Q: The target is a DUF4367 domain-containing protein, and the starting design is an 80-residue minibinder. How does it sit?

Target: MRSKLSSTIALSALSFALSLSISSFTIRSASADVGLPVNQVTQALQRVRVPLLIPERLPFSGEDKIYWQTTVEPKGYSIAFVYEPDCKGTYCYLGSFSAEQGGNIERGSNGELVEGVTLAKGKKAQYRLFRGAYHTAFLSWKERGVLYKVTIKNGSKEQVIQIANSAINGGFRR

Starting design: MNEEEVKKFLENLEKKAKEAMEEGEKKLEEGKLTDEELSEVMLEDEVLSYAEYAFKKGATIEQVKEEVAKVREEVKKRLQ

Modelled complex:
Amino acid sequence: MRSKLSSTIALSALSFALSLSISSFTIRSASADVGLPVNQVTQALQRVRVPLLIPERLPFSGEDKIYWQTTVEPKGYSIAFVYEPDCKGTYCYLGSFSAEQGGNIERGSNGELVEGVTLAKGKKAQYRLFRGAYHTAFLSWKERGVLYKVTIKNGSKEQVIQIANSAINGGFRR
Amino acid sequence: MNEEEVKKFLENLEKKAKEAMEEGEKKLEEGKLTDEELSEVMLEDEVLSYAEYAFKKGATIEQVKEEVAKVREEVKKRLQ
């Protein structure tokens, strides 16, 4: 229970995308495929106890170098996508892919857009857009008792779907 | 570069971000956290993260102070 509450706020804080004009470094391109090094990511996550999905293709700008950071937890894992290799805050944070055993699809809060979508291989997911200090796109689905979630700072519905489908189409890595 | 002034500025932002996060977590545990309050937590964390990044990239303290003030005012207007 403690980790759920901390993870909720931490994920929201880490998924900061400044929706303000001063965060005009929004670099979104539908043409860029950033490849995650699947073997290296799998090795970093080898202690994970849940079925491992990795989104090996990311629909971000091809001119920006994207780095990844992993976190392993007792109930799952997270892969953060960042613009700096030593990113510690939200300004350099782009998004994440996470898994939590026993997690539940969140109810939208007041004013959030919530929509059901169909992913690759017929999987049913929930898209959610949080509008706060900045906008955050979420896509989540459950499989084998695990909640998988894509989070993109200032992201679009199309981006979170593409990332989710990349992970699903790649299949479980363990 | 005025390293002592930068250090004090960052320490102030760190304090604000910590206080906002602690209050947000308390309200979340009590089921009282509103979207507006969550946005305030998000704002303070983003402002700190921006300042750290900007100083790393060589921004002056005056540039950072001006930008932080603009961001806070814009978000305050949006949340009201």

A: The binder's second helix supplies most of the interface. Its Asp35, Leu38, Ser39 and Met42 cover the target's Phe130 to Tyr134 stretch, while its Glu46, Ser49, Tyr50 and Tyr53 gather around the target loop carrying Tyr91. Helix 1 meets target Leu5 and Ile9, and helix 3 reaches target Ala133. All structures and binding effects here are computed, and only experiments could confirm them.

Q: What does the binder mutation p.Val71Phe do?

A: It is predicted to improve binding greatly, and becomes the baseline. In helix 3, valine grazes target Leu20, whereas phenylalanine grazes target Ala133. Such faint contacts don't explain the gain.

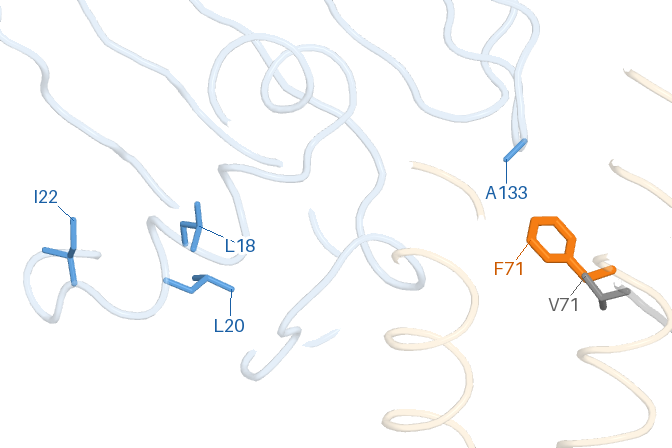
Binder p.Val71Phe with target Leu20 and Ala133, showing the old side chain in gray, the new in orange and target residues in blue. These views use one predicted model apiece and draw its polar contacts as dashes; the discussion ignores those that don't recur across predictions.

Q: And p.Met42Arg, in helix 2?

A: This mutant is predicted to impair binding severely. Methionine lies against target Phe130 and Tyr134; with arginine, the binder cannot be placed reliably. That aromatic patch probably suits a flexible, nonpolar side chain better than a charged one.

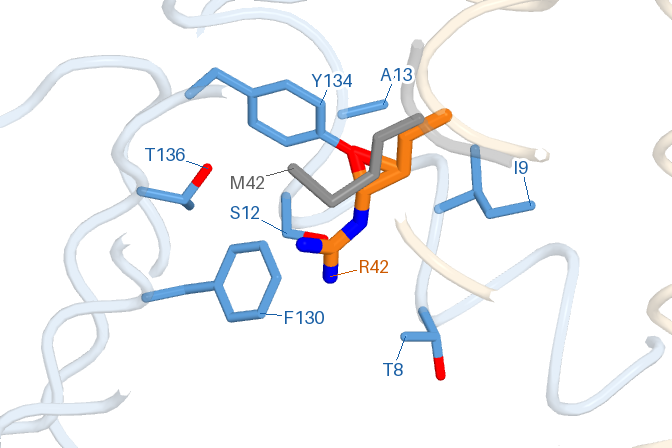
Binder p.Met42Arg with target Phe130, Tyr134 and Thr136.

Q: How does p.Met21Val/p.Ser49Asn fare?

A: The pair is predicted to impair binding sharply. In the baseline, binder Met21 touches target Leu5 and Ile9, and binder Ser49 hydrogen-bonds to the backbone of target Thr90 and Tyr91. Asparagine may crowd that loop, but the mutant's position is uncertain and either mutation could be responsible.

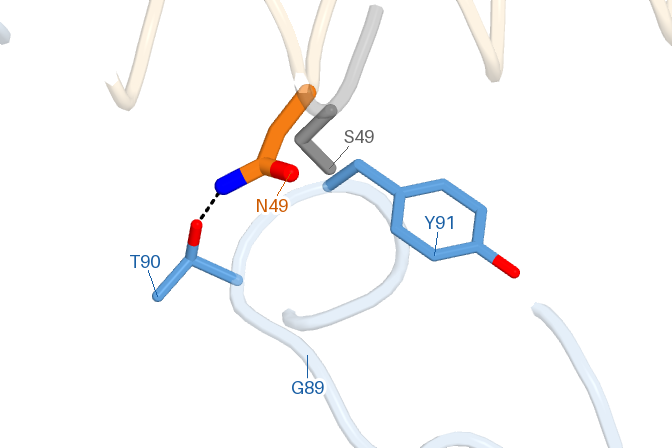
Binder p.Ser49Asn with target Gly89, Thr90 and Tyr91.

Q: What about p.Glu46Asp/p.Tyr53Asp?

A: Together they are predicted to impair binding greatly, leaving no dependable model of the complex. Binder Glu46 normally hydrogen-bonds to target Thr90 and forms a salt bridge with target Lys153, while binder Tyr53 rests on target Glu84 and Tyr91. Shorter reach at 46 and a negative charge near Glu84 could both contribute.

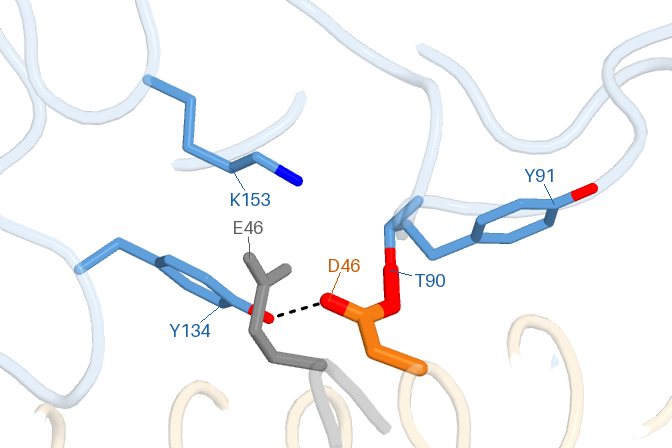
Binder p.Glu46Asp with target Thr90, Tyr91, Tyr134 and Lys153.

Q: What happens with p.Asp45Gln?

A: It is predicted to improve binding, and joins Phe71 in the baseline. Aspartate at this helix 2 position only brushes target Thr90. Glutamine packs against target Leu14, and its backbone hydrogen-bonds to Thr90. A longer, neutral side chain plausibly sits more comfortably beside leucine, though the binder also shifts, so the benefit may not be purely local.

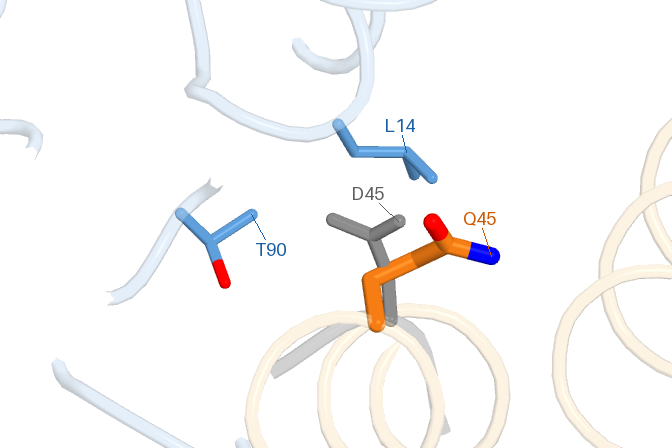
Binder p.Asp45Gln with target Leu14 and Thr90.

Q: And p.Arg78Ser, in helix 3?

A: That is predicted to impair binding strongly. The arginine hydrogen-bonds to the backbone of target Gly132 and Ala133, and the mutant has no well-defined placement. Serine is probably too short to reach that loop.

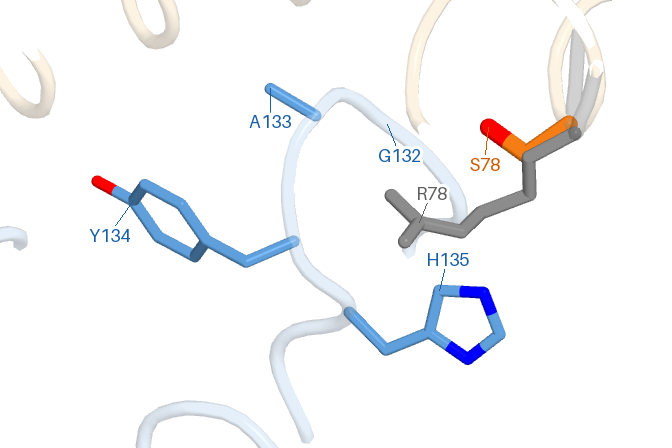
Binder p.Arg78Ser, overlaid on the baseline pose, with target Gly132 and Ala133.

Q: What does p.Met42His do?

A: Histidine is predicted to impair binding by a wide margin. It keeps contact with target Tyr134 but trades target Phe130 for Ala133. The binder shifts, losing its Met21 contact with target Leu14 and the hydrogen bond from its Glu46 backbone to target Thr90. A rigid, polar ring seems unable to fit where methionine does.

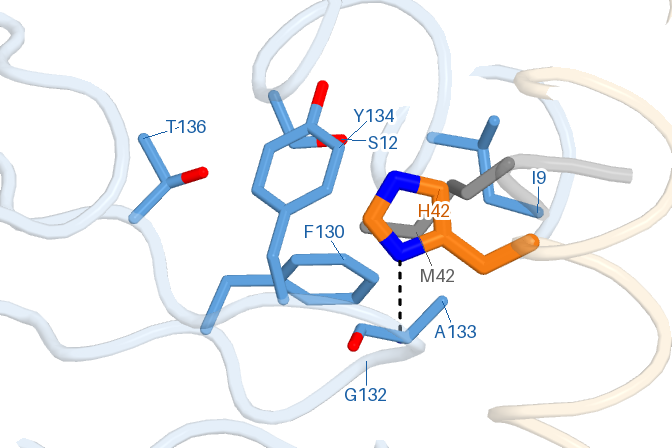
Binder p.Met42His with target Phe130, Ala133 and Tyr134.

Q: How about p.Met42Trp/p.Phe71Val?

A: This combination is predicted to impair binding severely, and its placement is unreliable. It removes the methionine from target Phe130 and Tyr134 and reverses the favorable mutation at binder position 71, so tryptophan's bulk cannot take the blame alone.

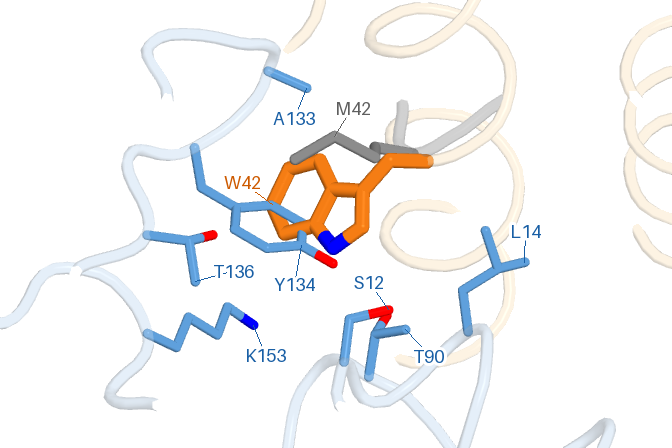
Binder p.Met42Trp, overlaid on the baseline pose, with target Ala133 and Tyr134.

Q: What comes of p.Glu46Met/p.Ser49Met?

A: The two methionines are predicted to impair binding greatly, and no convincing arrangement emerges. Their side chains cannot reproduce the glutamate's salt bridge to target Lys153 or the serine's hydrogen bonds to target Thr90 and Tyr91. This region appears to need polar partners, although the two effects aren't separated.

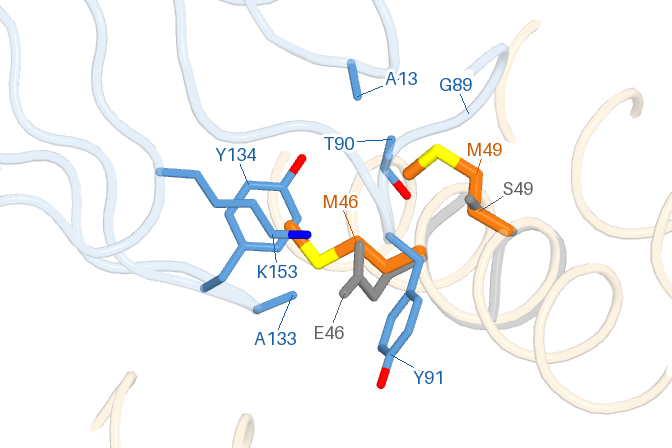
Binder p.Glu46Met/p.Ser49Met, overlaid on the baseline pose, with target Thr90, Tyr91 and Lys153.

Q: And p.Glu46Gln?

A: It is predicted to impair binding sharply, with the binder's position left unresolved. Glutamine has about the same reach as glutamate and can still hydrogen-bond, but it is neutral. That suggests the charge pairing with target Lys153 matters.

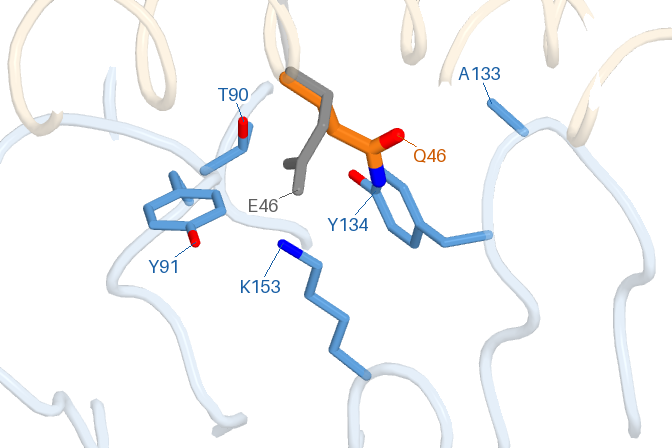
Binder p.Glu46Gln, overlaid on the baseline pose, with target Thr90 and Lys153.

Q: How does p.Gly24Ala/p.Leu38Val compare?

A: It is predicted to improve binding, and both mutations enter the baseline. In helix 1, glycine has no steady target contact, while alanine lightly touches target Leu14. In helix 2, valine keeps leucine's contact with target Phe130 and adds target Ala10 and Ala13. The smaller valine may let that target helix settle closer, and alanine may steady the binder's own helix, but neither can be credited separately.

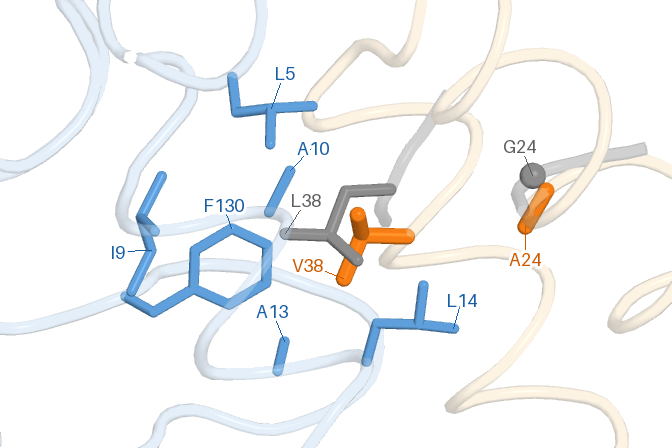
Binder p.Gly24Ala/p.Leu38Val with target Ala10, Ala13, Leu14 and Phe130.

Q: What about p.Tyr50Phe?

A: Predicted binding is essentially unchanged, and the baseline keeps tyrosine. Either ring lies against target Tyr91, so the hydroxyl apparently adds little.

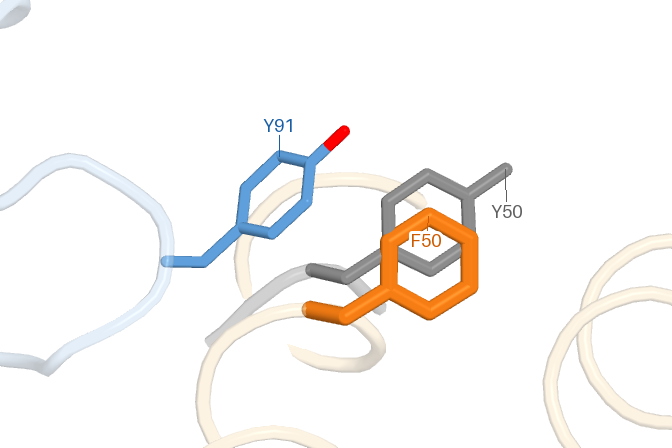
Binder p.Tyr50Phe with target Tyr91.

Q: And p.Ser39Met?

A: This mutation is predicted to impair binding heavily. The serine sits against target Gly132 and hydrogen-bonds to the backbone of target Ala133, whereas the mutant gives no trustworthy fit. Methionine lacks the hydroxyl and is probably too large for so close an approach.

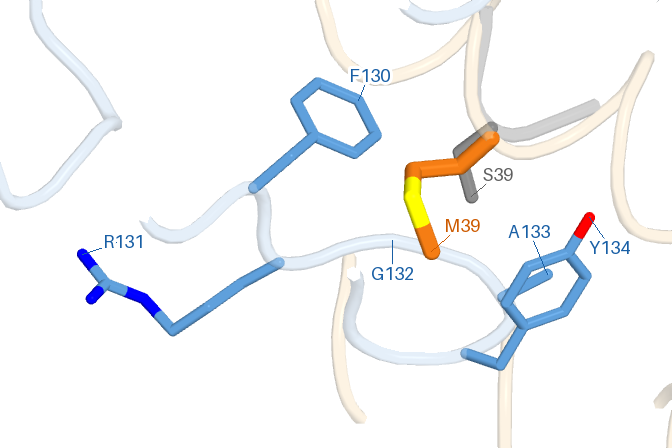
Binder p.Ser39Met, overlaid on the baseline pose, with target Gly132 and Ala133.

Q: What does p.Glu46Asp do on its own?

A: It is predicted to impair binding greatly. Aspartate still pairs with target Lys153 and hydrogen-bonds to target Thr90, even adding a hydrogen bond to target Tyr134. However, it loses the packing against target Tyr91 and the bond from its own backbone to Thr90. Elsewhere, binder Ser39 gains contact with target Ala133, while binder Arg78 loses its bond to target Gly132. Charge alone seems insufficient without glutamate's length.

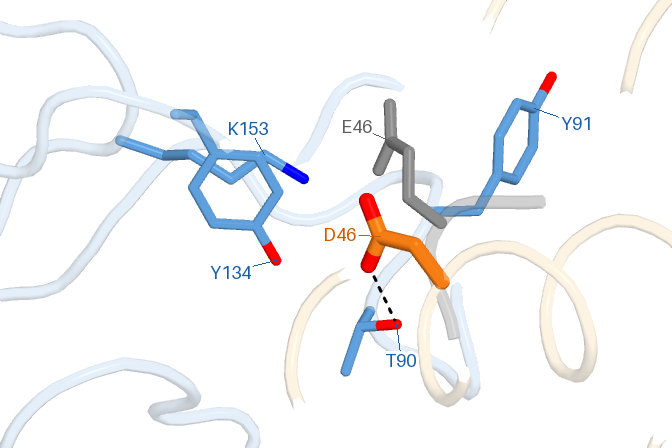
Binder p.Glu46Asp with target Thr90, Tyr91, Tyr134 and Lys153.

Q: How does p.Met21Lys fare?

A: It leaves predicted binding about the same, so methionine stays. Lysine keeps the contact with target Leu18 but loses target Leu14, while binder Leu43 picks up target Ala133. Lysine's hydrocarbon stem may partly stand in for methionine.

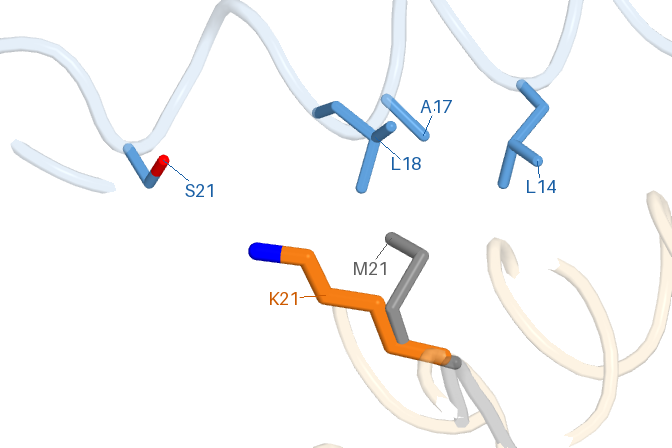
Binder p.Met21Lys with target Leu14 and Leu18.

Q: And p.Met42Trp/p.Lys57Asn?

A: This mutant is predicted to impair binding severely, and cannot be positioned with confidence. Binder Lys57 only skims target Glu84, whereas binder Met42 packs against target Phe130 and Tyr134. Given the other results at position 42, tryptophan is the likelier cause, though it is not isolated here.

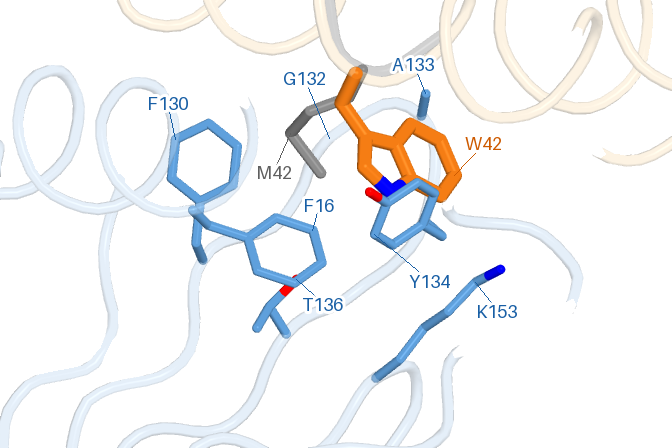
Binder p.Met42Trp, overlaid on the baseline pose, with target Phe130 and Tyr134.

Q: Which design comes out best overall?

A: The one carrying p.Gly24Ala/p.Leu38Val/p.Asp45Gln/p.Val71Phe. This set is predicted to improve binding greatly over the start, and the interface is modelled with confidence.

Final design: MNEEEVKKFLENLEKKAKEAMEEAEKKLEEGKLTDEEVSEVMLEQEVLSYAEYAFKKGATIEQVKEEVAKFREEVKKRLQ

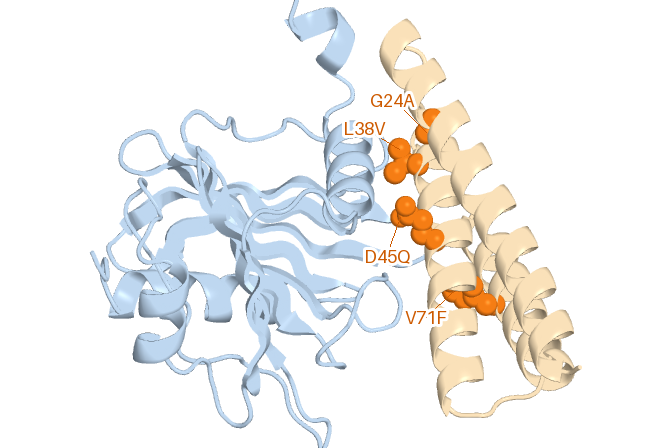
The whole final complex, with the target pale blue, the binder pale orange and side chains that differ from the start as orange spheres.

Q: So what does this target want from a binder?

A: The predictions favor a central helix with methionine at 42 against target Phe130 and Tyr134, and glutamate at 46, whose charge and length suit the site around target Lys153, Thr90 and Tyr91. They also favor hydrogen bonds to the target's loop backbones, from a small serine at 39, a long arginine at 78 and probably serine at 49, which changes only in pairs.

Around that core, they prefer phenylalanine at binder position 71, glutamine at 45, and alanine at 24 together with valine at 38. Position 50 tolerates phenylalanine, and 21 tolerates lysine. They argue against charged or ring-bearing replacements at 42, shortening or neutralizing 46, shortening 78, and adding bulk where the binder's serines approach the target's backbone.